Biochemist: The target is a nuclear transport factor 2 family protein from an unclassified Actinomadura: MTSPVLTDQNRLLVLEAVSRFGASDIAGFTELLGEDFVSHNPRVAHDPATQSGRQAFADFLSGPGSAHLRDATVAAKHVLADDALVAVHTHVATPQGDLATVDLFRLDAGKIVEHWDVVQPVPEQVLHPHGMF

The starting antibody Fv, with heavy chain (HC) and light chain (LC) each numbered sequentially, is: VH: DVQLQESGPSLVKPSQTLSLTCSVTGDSVSNNAISWIRKFPGNRLEYMGYVKYSGVTNYNPSLKSRISITRDTSKNQYYLDLNSVTTEDTATYYCANGTYDYWGQGTLVTVSA VL: DIVLTQSPATLSVTPGNSVSLSCRASQSVWFLFHWYQQKSHESPRLLIKFVIQRLSGIPSRFSGSGSGTDFTLSINSVETEDFGMYFCQQVNAGHVTFGGGTKLEIK

Backbone model:
């Protein structure tokens, strides 16, 4: 009886995260993560023995290698949610080129606790009229 | 929490540049975008543009030839310049944060000879 | 550019009655769609985020719905404090646009 309510709460939490990220509010985005948050993004350096996963992800997003993400225009195109996961299909427009991404987030107790992503460059030439979004 | 306050002239002559300042407090180093929005007589709202902490901007295409939005992160101040104004630029000007949950009080600017 | 068309432009209502305000987008927008209230001499106030999420302090008589191109703000049992302007907004694809507004006024 409660699955639609929890699904909506999960979707809204991830939409809030996307909105904060799109506004370059990394500190506000980080507040939505659980302390022991885990990202499976291979570019996020994390030694669990020395820092929390939340702090490691905050460091990654604030670091010099993520400037293109902080400066990006972010548009959520599709959002799918259930009781545990939210998937967001996003157009990320950066000064260095556009990306099509899918980010999966696992929610627990009103926090984002786990993350996976896939990233595909948007080419200058798409071979059909449908685009990538 | 974040507080925003617009300041600048209340009267500008046609063909001049309208220059406004948004002062932000409660967020000592903004990792956020600041947007400028105006409300015309007749109550229509128009998004003008934003600037991010890095200095990257996004402008409403209808204003792109006349608008410049900049910032001074050391002062937590954000600036709007609108060139070559006409009486049609008379409006109340607001700044807001990037998620639009905090707005300034607004400043009325009249463009009149 | 995405155009948001609000209707009606003016809605006259007796307090206690319920109303619905329409916002229609020229192309599909998803969940980055918001509703604002603006009373005389005040700044715009964000009411509802992401189509359905009321902000803290917003009375439960306000609700949002819709998807794709058609969105609705509903106010059950309008109170005298609710009169003013209402705007929809979309924040998508790097472009931000507002609807033309609906004035809610006492009948």
């Amino acid at each position: 009886m409660t699955s639609p309510v929890l699904t909506d709460q999960n979707r809204l939490l991830v939409l809030e995260a996307v909105s904060r990220f799109g506004a370059s509010d990394i500190a506000g985005f980080t507040e939505l993560l659980g302390e022991d948050f885990v990202s499976h993004n291979p570019r996020v350096a994390h030694d669990p023995a020395t820092q929390s996963g939340r702090q490691a992800f905050a460091d990654f997003l604030s670091g010099p290698g993520s400037a293109h993400l902080r400066d990006a225009t972010v548009a959520a195109k599709h959002v799918l949610a259930d009781d545990a996961l939210v998937a967001v299909h996003t157009h990320v427009a950066t000064p260095q080129g556009d990306l099509a991404t899918v980010d999966l987030f696992r929610l627990d107790a009103g926090k984002i606790v786990e993350h996976w992503d896939v990233v595909q460059p948007v080419p200058e030439q798409v071979l059909h009229p449908h685009g990538m979004f | 929490d974040v507080q925003l306050q617009e300041s600048g002239p209340s009267l500008v002559k046609p063909s001049q540049t309208l220059s406004l300042t948004c002062s932000v407090t409660g967020d000592s180093v903004s990792n956020n975008a600041i947007s400028w929005i105006r409300k015309f007589p007749g109550n229509r709202l128009e998004y003008m543009g934003y600037v991010k902490y890095s200095g990257v901007t996004n402008y409403n295409p209808s204003l792109k030839s006349r608008i410049s939005i900049t910032r001074d992160t050391s002062k937590n101040q954000y600036y709007l310049d609108l060139n070559s104004v006409t009486t049609e630029d008379t409006a109340t000007y607001y700044c807001a944060n990037g998620t639009y949950d905090y707005w300034g009080q607004g400043t009325l600017v009249t463009v009149s000879a | 550019d995405i155009v948001l068309t609000q209707s009606p432009a003016t809605l006259s209502v007796t307090p206690g009655n319920s109303v619905s305000l329409s916002c229609r987008a020229s192309q599909s927008v998803w969940f980055l769609f918001h509703w604002y209230q603006q009373k005389s001499h005040e700044s715009p106030r964000l009411l509802i985020k992401f189509v359905i999420q009321r902000l803290s302090g917003i009375p439960s008589r306000f609700s949002g719905s819709g998807s794709g191109t058609d969105f609705t703000l509903s106010i059950n049992s309008v109170e005298t404090e609710d009169f003013g302007m209402y705007f929809c907004q979309q924040v998508n694809a790097g472009h931000v646009t507002f609807g033309g507004g609906t004035k809610l006024e006492i009948k």

Structural biologist: All structures here are models, and every effect on binding is predicted from them rather than measured.

Biochemist: What happens with HC N32S and LC G94N?

Structural biologist: They give a predicted loss. In CDR-H1, HC N32 rests against target D25, whereas serine hydrogen bonds to the backbone of target A23. In CDR-L3, asparagine fits against target T73, which glycine only grazes. The new contacts look reasonable and don't explain the loss. The starting design remains the current lead.

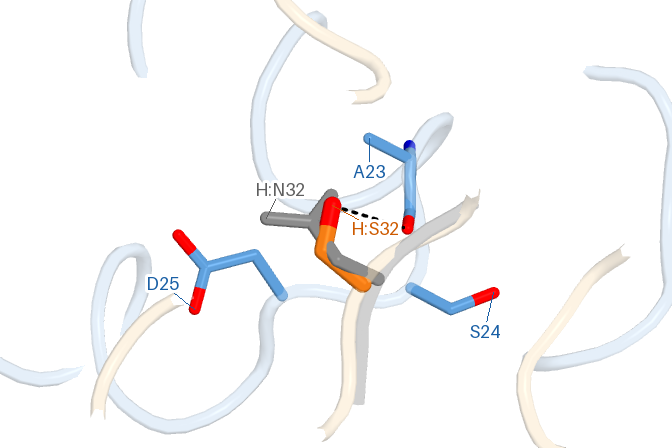
HC N32S near target A23, S24 and D25, with the old side chain gray, the new one orange and target residues blue. In every panel, a dashed line is a polar contact in that particular model; the discussion ignores those that don't recur across predictions.

Biochemist: How about HC A33E with HC S54A?

Structural biologist: That is a large predicted loss, with no reliable binding pose. HC A33 makes a backbone hydrogen bond with target A23, and HC S54 in CDR-H2 hydrogen bonds to target D71. Glutamate may crowd the close backbone approach, and alanine lacks serine's hydroxyl. Either could be responsible.

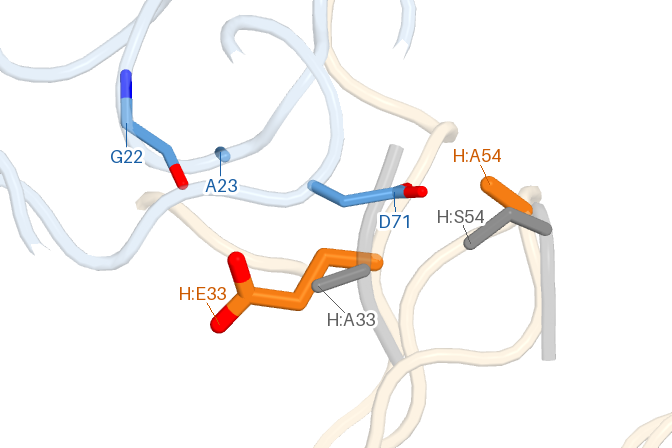
HC A33E and HC S54A overlaid on the lead's pose, with target G22, A23 and D71.

Biochemist: And HC K52F together with LC W30Y?

Structural biologist: The predicted loss is large, and the model cannot place the antibody with confidence. HC K52 hydrogen bonds to the backbone of target G22, R70 and A72. An ammonium group suits backbone carbonyls, and phenylalanine has no equivalent. LC W30 in CDR-L1 lies against target K77 and H78 and bonds to the K77 backbone. I suspect the missing lysine, though the changes aren't separated.

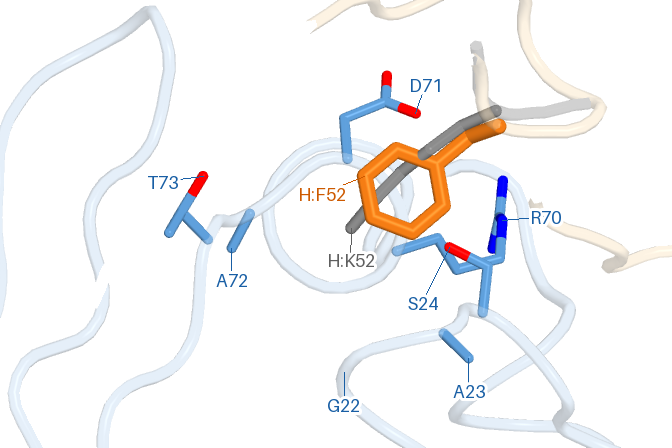
HC K52F overlaid on the lead's pose, with target G22, R70, D71 and A72.

Biochemist: What does the step with HC N32Y and LC I52V do?

Structural biologist: It brings a large predicted loss and an uncertain pose. Tyrosine may be too bulky beside target D25, while valine shortens the CDR-L2 side chain touching target L12. Both tested replacements of HC N32 accompany losses, but each has a partner change.

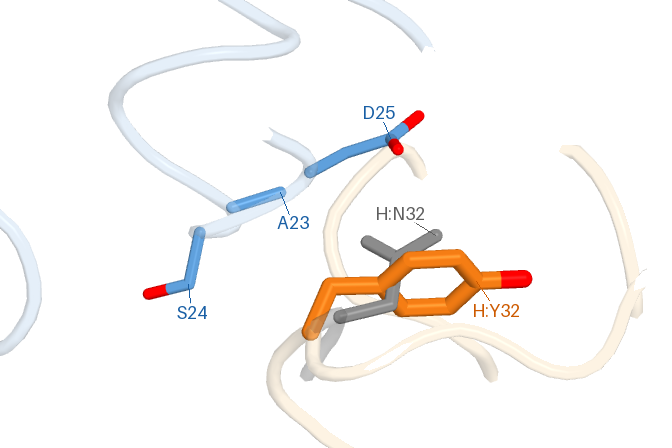
HC N32Y beside target A23, S24 and D25.

Biochemist: Next come HC G98S and LC K49N.

Structural biologist: A large loss is predicted, without a dependable pose. HC G98 in CDR-H3 just brushes target A23, and may leave little room for a side chain. Framework residue LC K49 forms a salt bridge with target E16, which neutral asparagine cannot preserve.

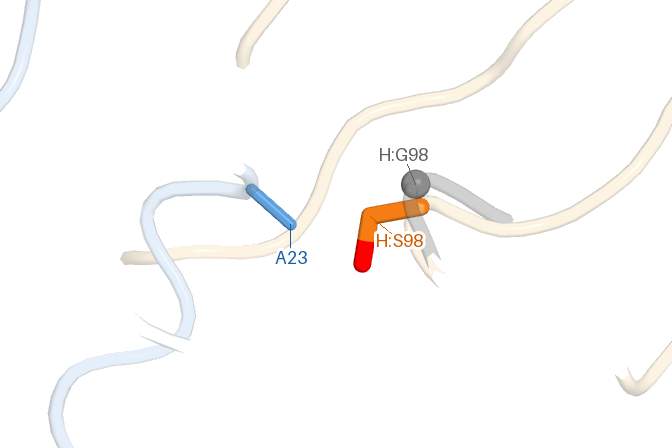
HC G98S overlaid on the lead's pose, near target A23.

Biochemist: What about HC S54Y alone?

Structural biologist: By itself it causes a large predicted loss, and no convincing pose emerges. Tyrosine keeps a hydroxyl but holds it much farther from the backbone. I infer that the bond to target D71 needs a donor of serine's size and reach.

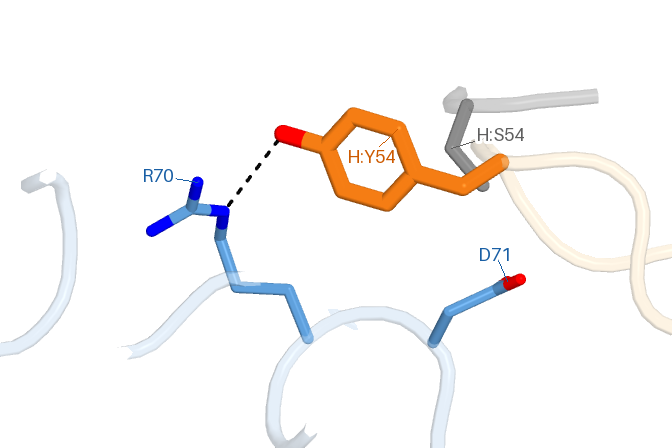
HC S54Y near target R70 and D71.

Biochemist: How do LC N92D and LC G94A fare?

Structural biologist: They produce a large predicted loss and leave the placement unresolved. LC N92 only skims target A75, A76 and K77, and LC G94 skims target T73. Such light contacts explain little. Aspartate may be costly to shield from water, or CDR-L3 may need glycine's flexibility.

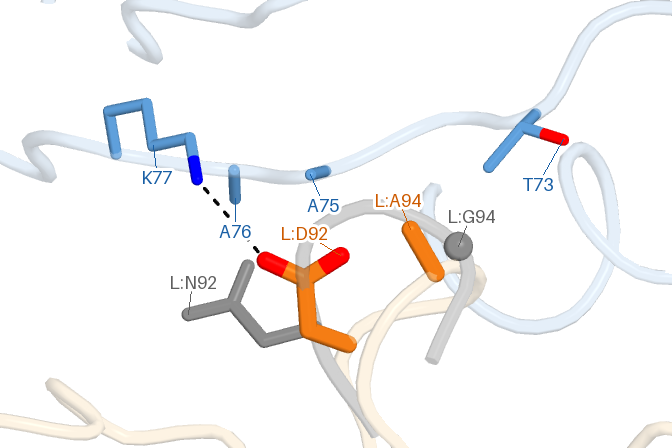
LC N92D and LC G94A along target T73, A75, A76 and K77.

Biochemist: Then take HC V56F with LC V96T.

Structural biologist: The pair yields a large predicted gain and becomes the current lead. HC V56 touches target D71, while phenylalanine also reaches target A72 and P95, plausibly covering more nonpolar surface. LC position 96 has no consistent target contact with either residue, though an indirect effect is possible.

The interface shifts elsewhere too. HC N58 gains a hydrogen bond to target T73, LC L32 meets target A76, and LC I52 meets target D8. Packing lapses between HC K52 and target D71, LC F31 and target V79, and LC F50 and target S19.

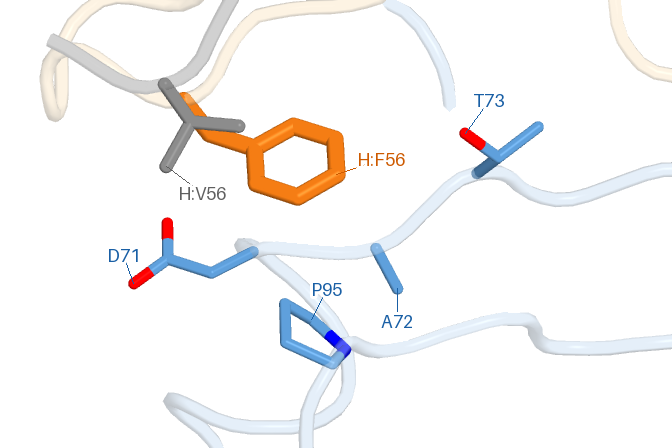
HC V56F with target D71, A72, T73 and P95.

Biochemist: On that new lead, what does LC F50M do?

Structural biologist: The result is a large predicted loss, with no trustworthy pose. LC F50 in CDR-L2 sits on a target helix, against L12, L15 and E16. Methionine is hydrophobic too, but flexible and narrow, so this patch seems to favor a broad, rigid ring.

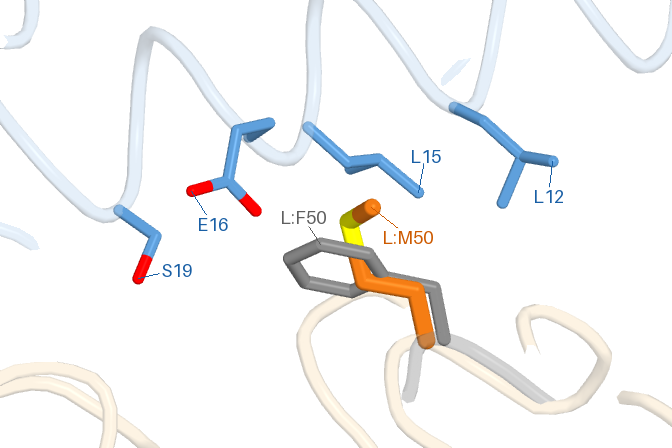
LC F50M overlaid on the lead's pose, with target L12, L15, E16 and S19.

Biochemist: And HC F56N combined with LC L32F?

Structural biologist: Predicted binding is essentially unchanged, so the current lead stays. Asparagine keeps the contact with target D71 but gives up A72 and P95. In CDR-L1, phenylalanine retains leucine's contacts with target L15 and A76 and adds V18. LC F50 regains target S19, and HC N58 loses its bond to target T73. Better packing on one side may offset poorer packing on the other.

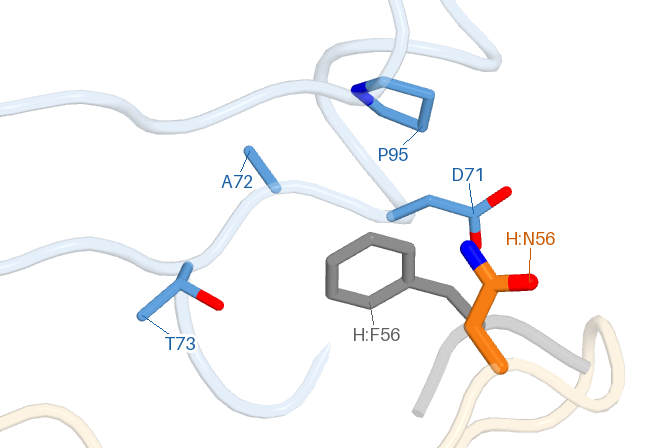
HC F56N with target D71, A72, T73 and P95.

Biochemist: What comes of HC K52R and HC S54T?

Structural biologist: A large predicted loss, and the pose becomes unreliable. Both changes look conservative, but arginine's wide, flat tip may not fit where lysine meets the backbone of target G22, R70 and A72. Threonine's extra methyl could disturb the bond to target D71. Keeping the charge and the hydroxyl isn't enough for this pair.

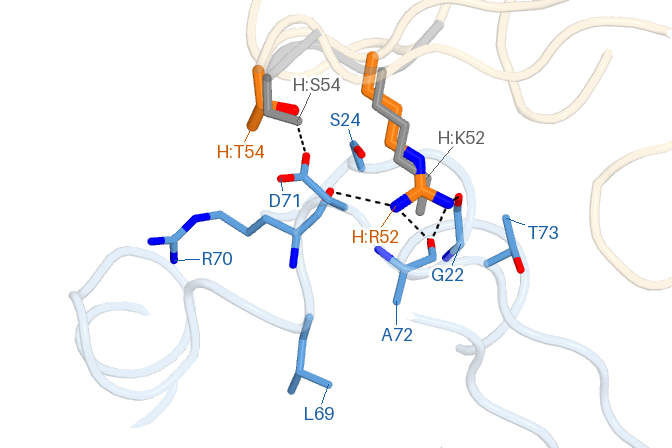
HC K52R and HC S54T with target G22, R70, D71 and A72.

Biochemist: Where do LC F31N and LC F50W leave us?

Structural biologist: With a predicted loss. Tryptophan keeps the contacts with target L12, L15 and E16, reaches S19 and adds a hydrogen bond to E16. Asparagine still touches target R11, as LC F31 does, but offers less nonpolar surface. That might outweigh the new contacts, or tryptophan might itself fit awkwardly.

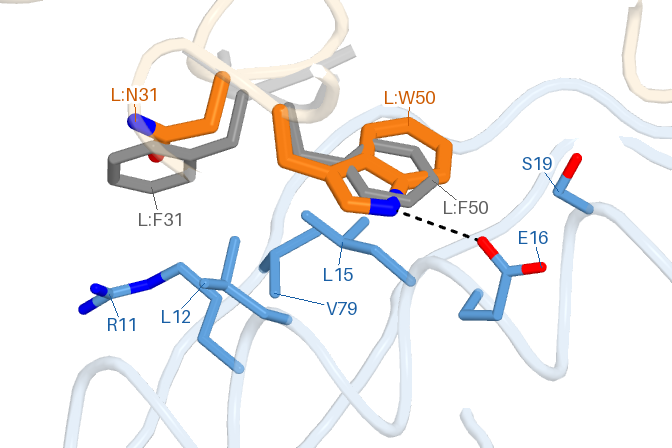
LC F50W and LC F31N with target R11, L12, L15, E16 and S19.

Biochemist: Suppose LC L32F is paired with HC N31R.

Structural biologist: That gives a predicted gain, and both changes enter the current lead. LC F32 again adds target V18 to L15 and A76. HC N31 has a backbone hydrogen bond with target D25, whereas arginine only brushes target A23 and S24. LC F31 recovers target V79 and LC N92 settles against target A76, while HC N58 loses its bond to target T73.

Fuller hydrophobic packing, this time with HC F56 retained, is a plausible reason. Arginine's charge could also help near the acidic target D25, so neither change gets sole credit.

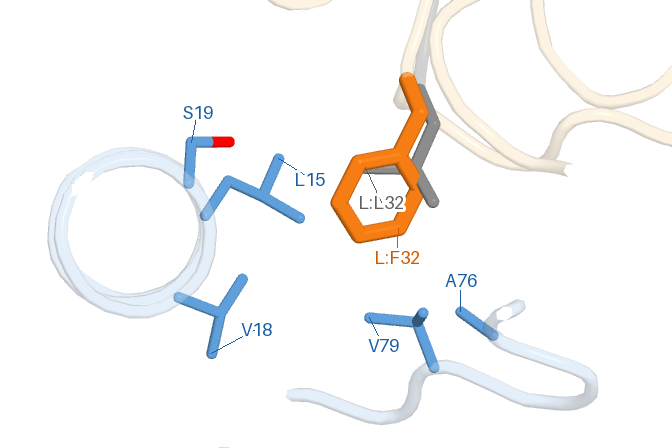
LC L32F with target L15, V18, S19, A76 and V79.

Biochemist: What follows from HC Y50L and HC G98D?

Structural biologist: They incur a large predicted loss, with no well-defined pose. HC Y50 now only grazes target A72 and T73, though its ring may support neighboring residues. Aspartate puts bulk and charge close to target A23. Serine at HC position 98 also accompanies a loss, which fits a need for glycine without proving it.

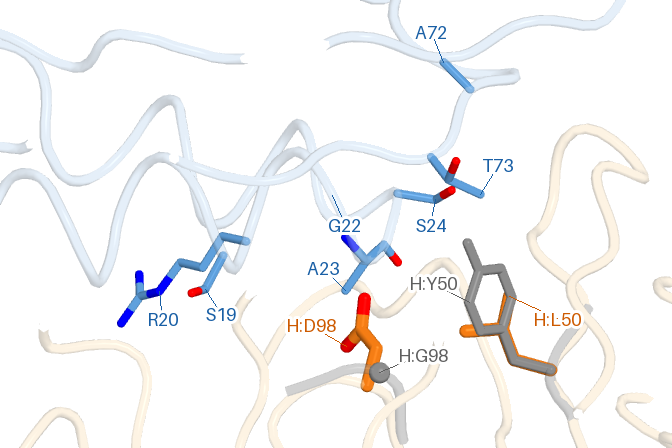
HC G98D and HC Y50L overlaid on the lead's pose, with target A23, A72 and T73.

Biochemist: How does HC R31Q with HC F56D turn out?

Structural biologist: As a large predicted loss, with the placement in doubt. HC R31 has little direct contact, but HC F56 covers target D71, A72 and T73. Aspartate removes the ring and brings a negative charge toward target D71. Repulsion could explain why neutral asparagine seems better tolerated there, although the partner changes differ.

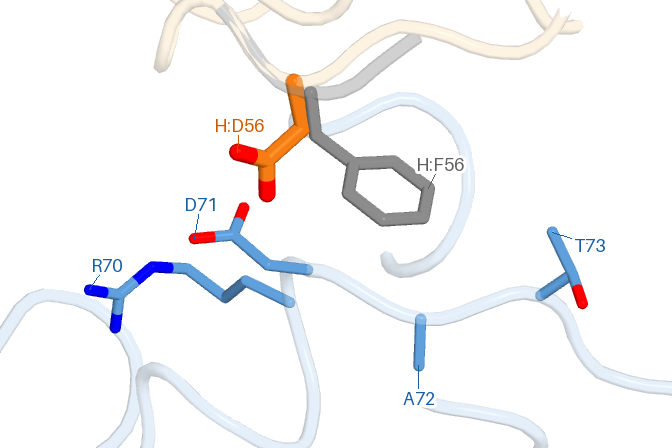
HC F56D overlaid on the lead's pose, with target R70, D71, A72 and T73.

Biochemist: And LC W30L on its own?

Structural biologist: It earns a predicted gain and joins the current lead. Tryptophan lies against target K77, H78 and V79 and hydrogen bonds to the K77 backbone. Leucine gives up that bond and V79, keeps K77 and H78, and adds A76. LC F31 also loses target V79. The smaller side chain may sit more comfortably on this strand, but the contacts alone don't explain the gain.

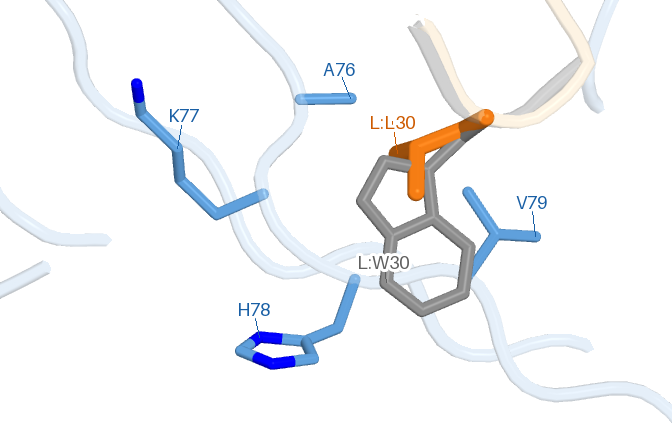
LC W30L with target A76, K77, H78 and V79.

Biochemist: Which design is best overall?

Structural biologist: The one carrying HC N31R and V56F with LC W30L, L32F and V96T. It has a confidently modelled interface and a large predicted gain over the start: VH: DVQLQESGPSLVKPSQTLSLTCSVTGDSVSRNAISWIRKFPGNRLEYMGYVKYSGFTNYNPSLKSRISITRDTSKNQYYLDLNSVTTEDTATYYCANGTYDYWGQGTLVTVSA VL: DIVLTQSPATLSVTPGNSVSLSCRASQSVLFFFHWYQQKSHESPRLLIKFVIQRLSGIPSRFSGSGSGTDFTLSINSVETEDFGMYFCQQVNAGHTTFGGGTKLEIK

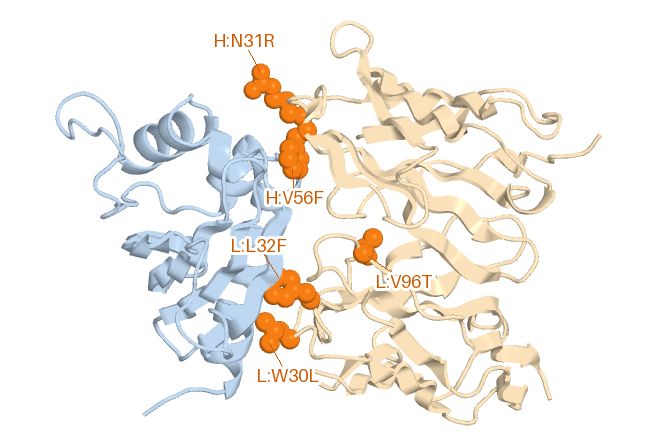
The final complex, with the target pale blue, the binder pale orange and side chains that differ from the start as orange spheres.

Biochemist: So what does this target want from a binder?

Structural biologist: The predictions favor hydrophobic cover for the helix bearing target L12, L15 and V18, supplied by phenylalanines at LC 31, 32 and 50, with LC I52 alongside. LC K49 provides a positive partner for target E16. On the nearby strand, leucine is preferred to tryptophan at LC 30, and LC N92 bonds to the backbone of target A76.

On the heavy chain, they favor precise polar contacts: HC K52 to the backbone of target G22, R70 and A72, HC S54 to target D71, and the backbone of HC A33 to target A23. The ring of HC F56 covers target D71 through T73 and P95.

The clearest things to avoid are tyrosine at HC 54 and methionine at LC 50, each tested alone. Paired changes also argue against replacing HC K52 or LC K49, adding bulk at HC 33 or 98, and placing an acid near target D71. HC D101 still lies close to the like-charged target E16, and whether removing that charge helps is untested.